How can one binder satisfy acidic, basic and oily groups that lie side by side? This largely helical site on the ribonuclease VapC poses that problem: its charges need partners or water, while its hydrocarbon side chains need close nonpolar packing. Nothing here has been assayed, and all structures and effects on binding are a model's predictions.

The target sequence: MILDACFLIDLLEGDDAAVAKLDEISDDLLVVPTLVYTEVAVGIDPETAAGKRFEEIMDGIPLAPYDGEATRHAVDVQRDLQSRGERIGAVDAMIAGIALARGEPIVTRNAGEFARTPVRVSPY

The starting binder, a nanobody: EVKLVESGGGLVQPGGSLRLSCAASGSDVEYYGMGWYRQTPGKQRDLVADIFRGGDIVYGDSVKGRFTISRDNTKNTVYLQMNSLKPEDTAVYYCYGHAIRRGSYWGQGTQVTVSS

Co-folded model of the target and the binder:
């Protein structure tokens, strides 16, 4: 299961829906895209309670790279959407590319961003 | 931008109590977690207590059972009730506001001195 930035942020901030979703998916293989890790981590001071919580949550969760296969999938997704006038954000297309390369759903609050892509969504 | 204003510091005898306040003002303050850190000269800031946006509370090990953090959302103010104060609690206490995509802010600090 691919964790997006909104899920990580909500989880770190103690959002009830995010905490409940994590409990639901605790037995699945969880991964975080490298670009999502960067987005979330730059907003956190590592010497605070939030920093300690981030380390604890990320402990044992591998990073999923935006590699060549993910890149090709992201291009295919965005070209298809462009042909219909339905482009999504560049970062969302990259996350979709990672999910398609791995054959895994995205855990997100923003199901609408992925609704017209081939990506499976696991909302919370 | 968020501004944090601390108050309530001072001199107190061992075994005494103090209540610190931190008033937050600015845009989107309701989306911030709020907490307290303390620092003695030459040392790094240590966690005292923090309330995350979702309501979870974390305490530093040395203050558990003696200090209580609380929040009044109608005033955007966080409080630190400090009981059973010890000389080792002497420090500058800083209010800290944090929201991952919105930023983080430190108050100016308030001195707490525990001495006979």
């Amino acid at each position: 299961m691919i964790l997006d930035a909104c899920f990580l942020i909500d989880l770190l901030e103690g959002d009830d829906a995010a905490v409940a979703k994590l409990d639901e998916i605790s037995d699945d293989l969880l991964v975080v895209p490298t670009l999502v890790y960067t987005e979330v981590a730059v907003g956190i001071d590592p010497e605070t309670a939030a920093g300690k919580r981030f380390e604890e949550i990320m402990d044992g969760i591998p990073l999923a790279p935006y590699d060549g296969e993910a890149t090709r999938h992201a291009v295919d997704v965005q070209r298809d959407l462009q042909s219909r006038g339905e482009r999504i954000g560049a970062v969302d297309a990259m996350i979709a590319g990672i999910a398609l390369a791995r054959g895994e759903p995205i855990v997100t609050r923003n199901a609408g961003e992925f609704a017209r892509t081939p990506v499976r969504v696991s909302p919370y | 931008e968020v501004k944090l204003v601390e108050s309530g510091g001072g001199l107190v005898q061992p075994g005494g109590s103090l209540r610190l306040s931190c008033a937050a003002s600015g845009s989107d303050v309701e989306y911030y977690g709020m907490g307290w850190y303390r620092q003695t000269p030459g040392k790094q800031r240590d966690l005292v207590a923090d309330i995350f946006r979702g309501g979870d509370i974390v305490y530093g090990d040395s203050v558990k059972g003696r200090f209580t953090i609380s929040r009044d959302n109608t005033k955007n103010t966080v409080y630190l009730q400090m009981n059973s104060l010890k000389p080792e609690d002497t420090a500058v206490y800083y209010c800290y506001g944090h929201a991952i995509r919105r930023g983080s802010y430190w108050g100016q600090g308030t001195q707490v001195t525990v001495s006979s």

Numbering is sequential along each chain and follows no antibody scheme. At the start, the binder's CDR2 loop pairs with target Asp10, Glu13 and Arg53, CDR3 reaches the nonpolar patch around target Ile9, and the framework meets target Thr48 and Ala49. Each mutant is made from the template, the best design so far.

## Mutant 1

Q: CDR2 Asp56 forms a salt bridge with target Arg53, and CDR3 Ile100 rests against target Ile9, Leu12, Gly43 and Ile44. What does D56V+I100N do?

A: It scores below the template and is dropped. Val56 has no lasting contact, Asn100 only grazes Ile9, and binder Arg53 loses its salt bridge to target Glu13. Both the missing charge and a polar amide on an oily patch could contribute.

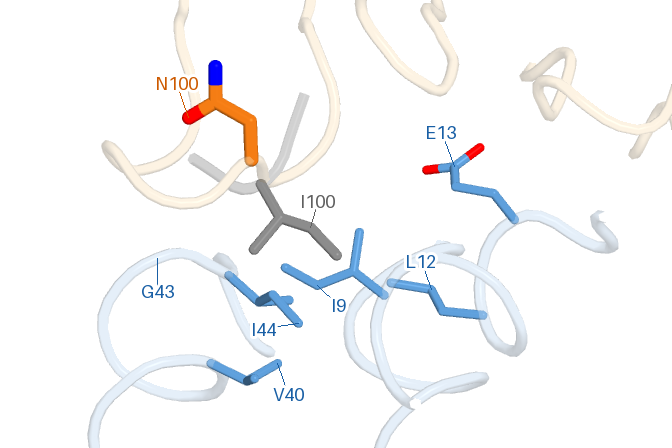
I100N near target Ile9, Leu12 and Ile44, with the old side chain gray, the new one orange and target residues blue. Dashes in these pictures mark polar contacts in a single prediction; some don't hold up in repeat predictions, and the text doesn't count them.

## Mutant 2

Q: In CDR2, Asp50 lies against target Ala49 and Asp56 pairs with target Arg53. How does D50Y+D56E fare?

A: It outperforms the template in silico and replaces it. Both new residues keep those partners. Elsewhere, binder Arg53 gains a backbone hydrogen bond with target Glu13, binder His98 bonds to the backbone of target Gly43, and binder Ile100 reaches target Val40. An aromatic ring may suit alanine's methyl group better than a carboxylate does, but neither substitution is tested alone.

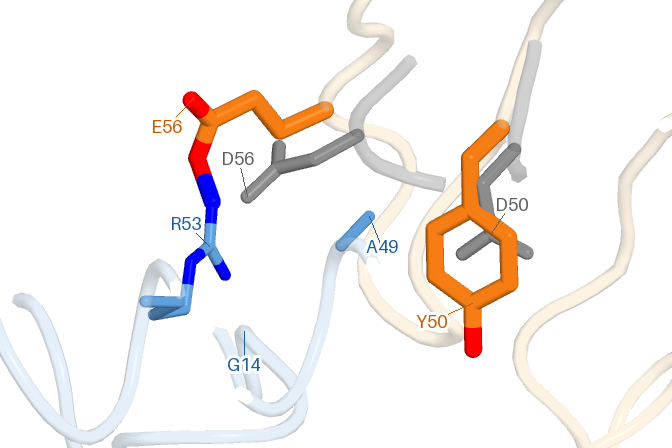
D50Y+D56E beside target Gly14, Ala49 and Arg53.

## Mutant 3

Q: CDR1 Val29 has no regular target contact, and CDR3 Ala99 just brushes target Glu13. What follows from V29L+A99F?

A: The predicted effect is strongly negative, and the template stays. The binder cannot be placed reliably. A phenyl ring may crowd the CDR3 loop, though no contacts are available to confirm this.

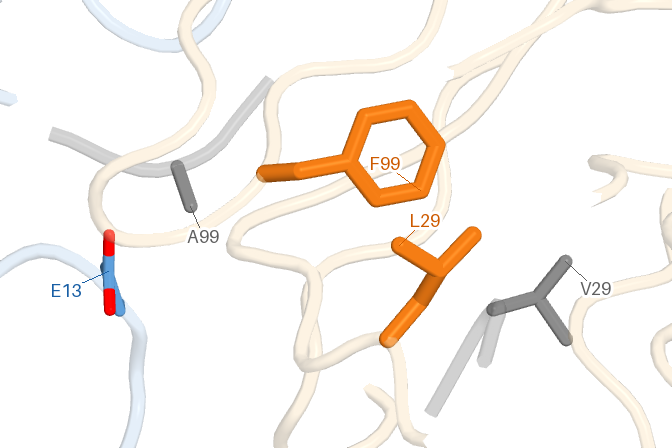
V29L+A99F overlaid on the template's pose, with target Glu13.

## Mutant 4

Q: CDR2 Gly54 shares a backbone hydrogen bond with target Glu13, while CDR3 Tyr96 leans on target Thr48. What about G54I+Y96F?

A: It scores far below the template and is discarded. The binder docks differently, with Ile54 skimming target Ser26 and Asp27, and Phe96 against target Asp16. The original fit may need glycine's small size or backbone freedom, though the lost tyrosine hydroxyl could also matter.

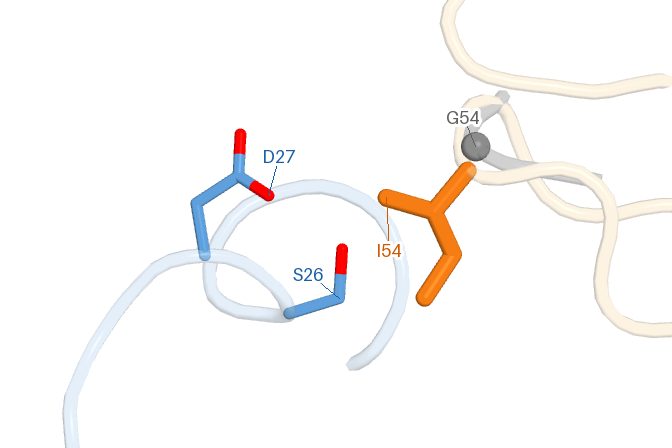
G54I near target Ser26 and Asp27, with the old binder overlaid on the new pose.

## Mutant 5

Q: Within CDR3, Ala99 grazes target Glu13 and Arg101 lies along target Ile9. How does A99G+R101N compare?

A: It is computed to be highly unfavorable and is not kept. No dependable pose emerges. Glycine may loosen the loop, and asparagine lacks arginine's reach and its positive charge near an acidic surface.

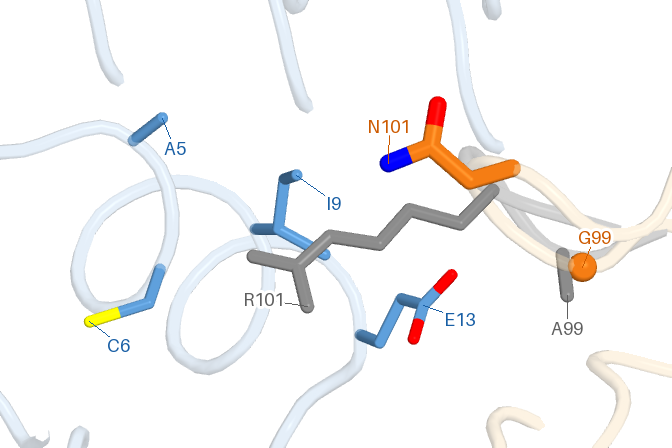
A99G+R101N overlaid on the template's pose, near target Cys6, Ile9 and Glu13.

## Mutant 6

Q: Binder Glu56 pairs with target Arg53, and binder Ala99 lightly touches target Glu13. What happens with E56D+A99S?

A: It scores above the template and takes its place, carrying Tyr50 along. The restored Asp56 keeps the salt bridge, and Ser99 still only brushes Glu13. These contacts do not explain the gain or show which substitution supplies it.

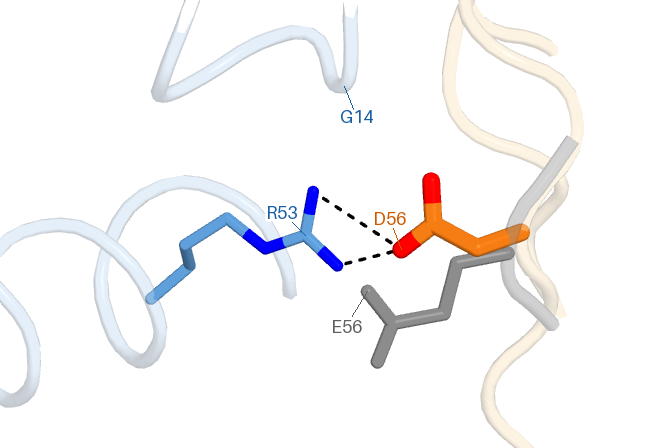
E56D beside target Gly14 and Arg53.

## Mutant 7

Q: CDR2 Phe52 contacts target Glu13, Ala49, Ala50 and Arg53. Binder Ile100 covers target Ile9, Leu12, Glu13, Val40, Gly43 and Ile44. What does F52Y+I100R do?

A: It underperforms badly in silico, so the template stands. The binder's position becomes uncertain. Arginine probably fits poorly on a mostly nonpolar patch, and the added hydroxyl at 52 may lack room.

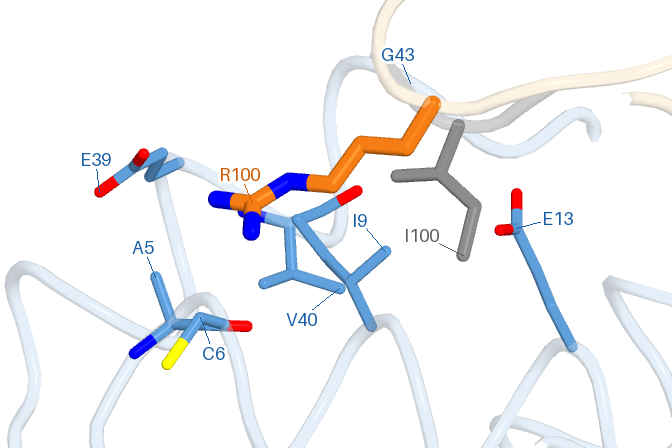
I100R overlaid on the template's pose, among target Ile9, Glu13, Glu39 and Val40.

## Mutant 8

Q: Binder Asp56 bridges to target Arg53, and binder Ile100 sits on the nonpolar patch. Where does D56E+I100L land?

A: It scores far below the template and is set aside, with no trustworthy pose. Glu56 was tolerated in an earlier template, so leucine is the likelier cause. It matches isoleucine in size but branches one carbon farther out, suggesting that shape matters here.

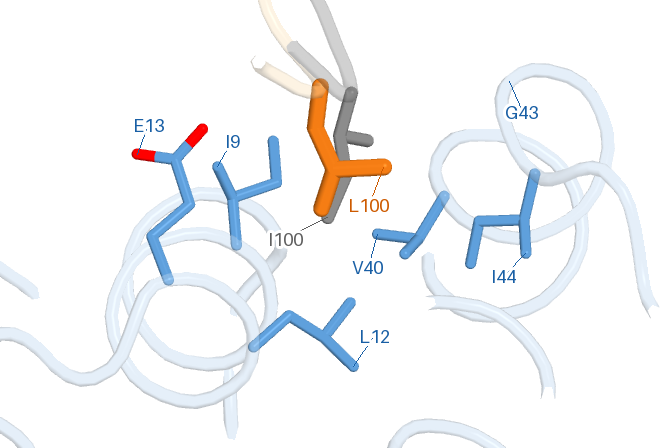
I100L among target Ile9, Leu12, Val40 and Ile44.

## Mutant 9

Q: Binder Gly54 bonds to the backbone of target Glu13, and binder Tyr96 meets target Thr48. What comes of G54N+Y96H?

A: The predicted effect is large and negative, leaving the template unchanged. The complex has no clear arrangement. A side chain at 54 may obstruct the backbone's approach, while the smaller, more polar histidine may cover Thr48 less well.

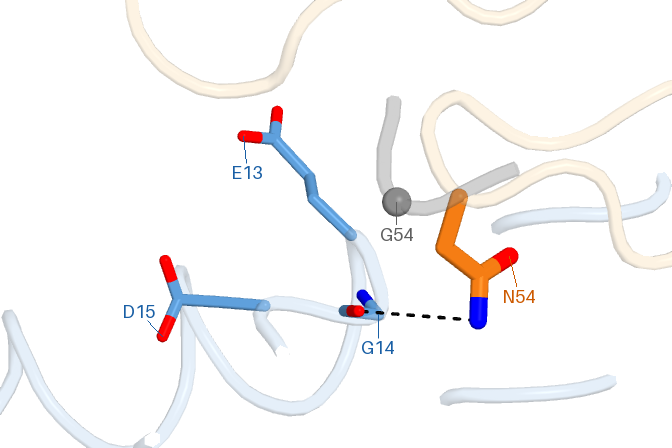
G54N next to target Glu13, Gly14 and Asp15.

## Mutant 10

Q: CDR2 Val58 is in slight contact with target Ala49, while binder Ile100 occupies the patch around target Ile9. How does V58I+I100L fare?

A: It is computed to be very unfavorable and is dropped. No reliable placement is found. A second loss involving Leu100, now with a different companion, strengthens the inference that hydrophobicity alone is not enough there.

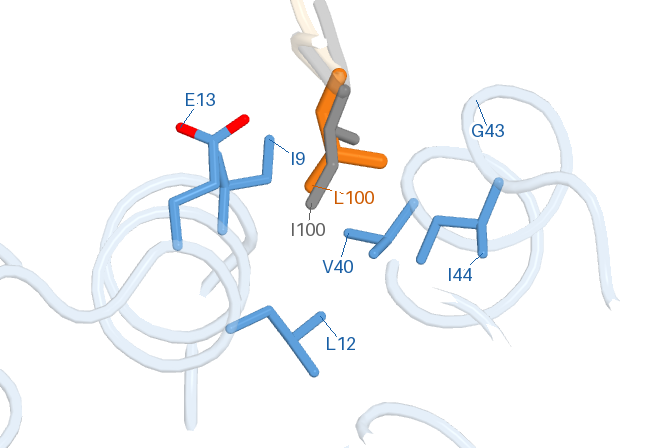
I100L overlaid on the template's pose, with target Ile9, Leu12, Val40 and Ile44.

## Mutant 11

Q: Binder Val29 has no steady target partner, and CDR3 His98 hydrogen-bonds to the backbone of target Gly43. What about V29I+H98L?

A: This mutant scores far below the template, which is retained. Its pose is unresolved. Leucine's side chain cannot make that hydrogen bond, a plausible cost, although an indirect effect from position 29 remains possible.

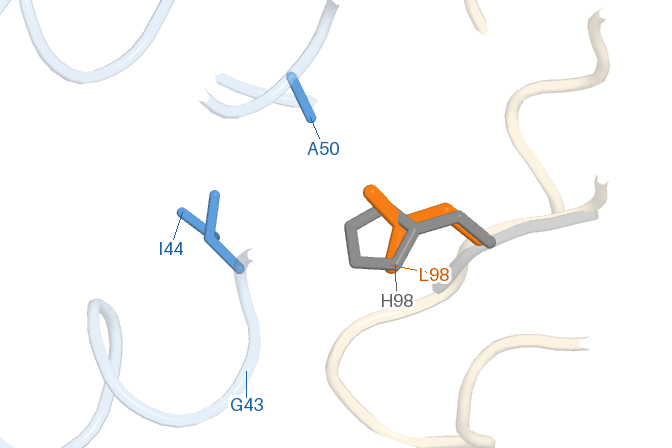
H98L overlaid on the template's pose, near target Gly43, Ile44 and Ala50.

## Mutant 12

Q: Binder Arg53, in CDR2, forms salt bridges with target Asp10 and Glu13, and binder Ser99 brushes the latter. What does R53H+S99A do?

A: It heavily underperforms the template in silico and is discarded, without a credible pose. Ala99 served in earlier templates, so suspicion falls on histidine, which is probably too short and too seldom charged to span both acids.

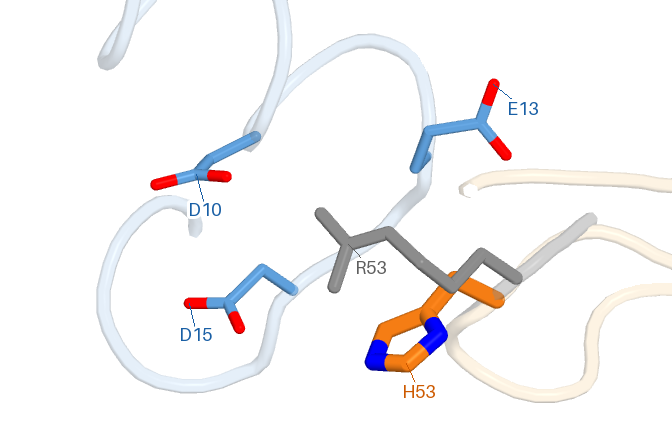
R53H facing target Asp10, Glu13 and Asp15.

## Mutant 13

Q: Binder Gly54 and Ile100 both hydrogen-bond to target Glu13 through their backbones, and Ile100 also covers the nonpolar patch. How does G54S+I100Q compare?

A: The predicted effect is sharply negative, and neither substitution is kept. The docking is uncertain. Even serine may be too much at 54, and glutamine would bring a polar amide among hydrocarbons; either could account for the loss.

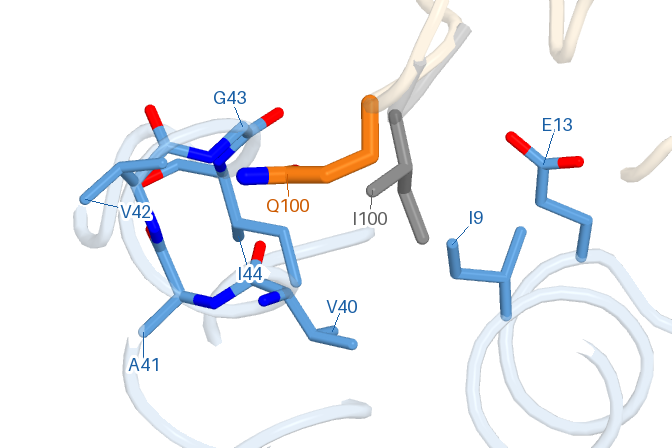
I100Q overlaid on the template's pose, beside target Ile9, Glu13, Val40 and Ile44.

## Mutant 14

Q: CDR1 Tyr31 makes no consistent target contact, whereas binder Ile100 nestles against target Ile9, Val40 and their neighbors. What follows from Y31M+I100M?

A: It scores far below the template and goes no further. No pose can be trusted. Methionine is nonpolar but flexible and unbranched, so it may not reproduce isoleucine's fit. Losing Tyr31 could also disturb the binder's loops.

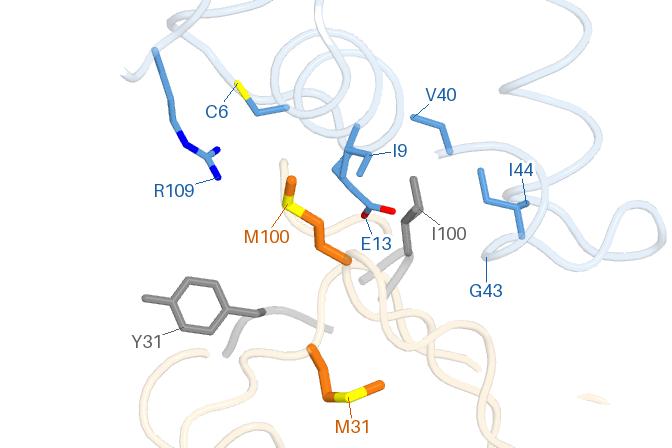
Y31M+I100M with target Ile9, Val40, Ile44 and Arg109.

## Mutant 15

Q: Binder Tyr50 rests on target Ala49, and binder Gly54 meets the backbone of target Glu13. What happens with Y50F+G54R?

A: The pair is computed to be strongly unfavorable, and the template holds. The binder finds no definite position. Despite the nearby acids, arginine may be too bulky at 54; the role of the Tyr50 hydroxyl cannot be separated out.

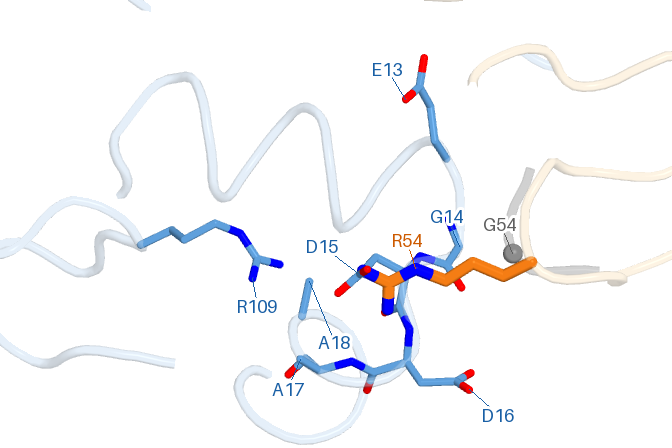
G54R overlaid on the template's pose, near target Glu13, Asp15 and Asp16.

## Mutant 16

Q: Binder Arg53 pairs with target Asp10 and Glu13, while binder Ile100 lies on the nonpolar patch. Where does R53H+I100R land?

A: It underperforms by a wide margin in silico and is dropped, with no convincing pose. Each substitution has already appeared in a large loss, and together they probably compromise both charge pairing and nonpolar packing.

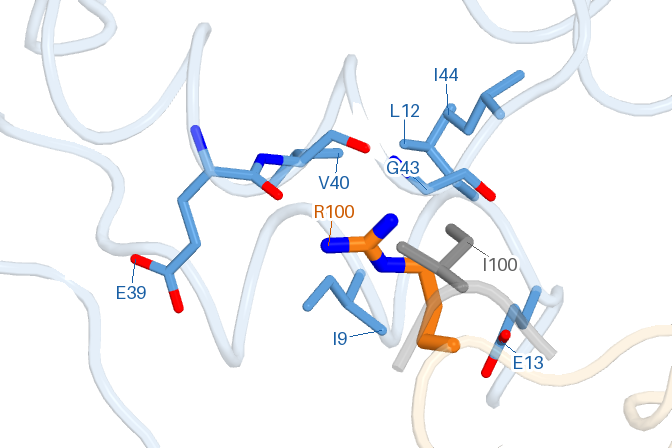
I100R overlaid on the template's pose, among target Ile9, Leu12, Glu39 and Ile44.

## Mutant 17

Q: Binder Arg53 bridges target Asp10 and Glu13, and binder Gly54 bonds to the Glu13 backbone. What does R53A+G54D do?

A: It scores far below the template and is not adopted. Ala53 still touches Glu13, but the salt bridges and backbone bonds are gone. Asp54 pairs with target Arg53, and binder Arg101 with target Asp10. These new ion pairs apparently cannot replace the old network.

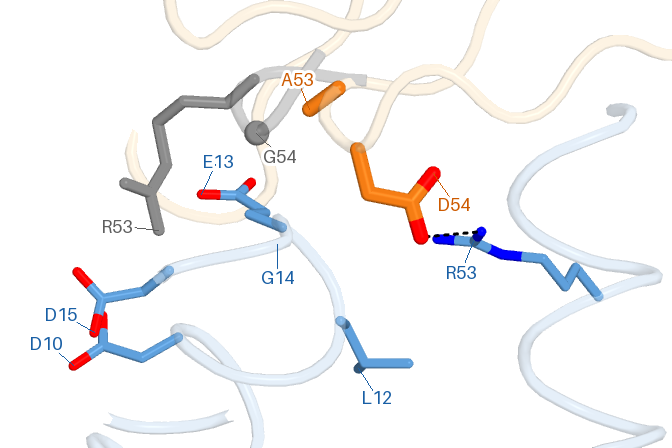
R53A+G54D with target Asp10, Glu13 and Arg53.

## What the target wants

The best design overall is mutant 6, which differs from the start by D50Y+A99S, scores above it and has a confidently predicted interface.

Its sequence: EVKLVESGGGLVQPGGSLRLSCAASGSDVEYYGMGWYRQTPGKQRDLVAYIFRGGDIVYGDSVKGRFTISRDNTKNTVYLQMNSLKPEDTAVYYCYGHSIRRGSYWGQGTQVTVSS

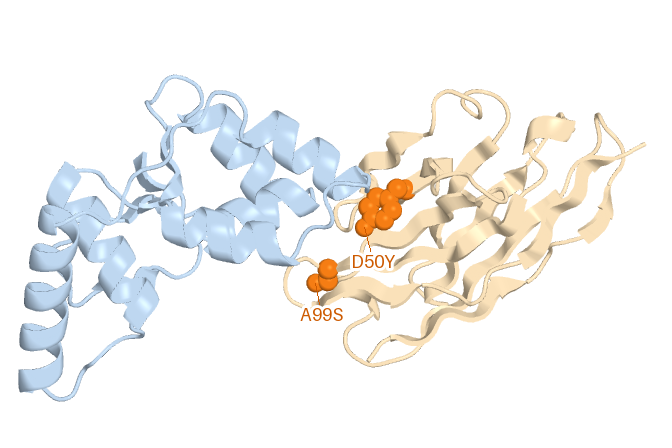
The whole final complex, with the target pale blue, the binder pale orange and the D50Y+A99S side chains as orange spheres.

The predictions favor a binder that joins nonpolar packing to a polar network centered on target Glu13. In CDR3, that means a beta-branched isoleucine at 100 against target Ile9, Leu12, Val40 and Ile44, a hydrogen-bonding histidine at 98 for target Gly43, a small residue such as serine at 99, and Arg101 along target Ile9.

In CDR2, they favor arginine at 53 for target Asp10 and Glu13, glycine at 54 for a close backbone approach, and an acid at 56 for target Arg53, where either aspartate or glutamate makes the salt bridge. The binder's aromatic Tyr37, Tyr50, Phe52 and Tyr96 cover the target stretch from Thr48 to Ala50.

The predictions argue against replacing binder Ile100, even with leucine or methionine, against adding a side chain at 54, and against shortening or neutralizing binder Arg53. Because every mutant carries two substitutions, these preferences are inferences, firmest where several mutants agree.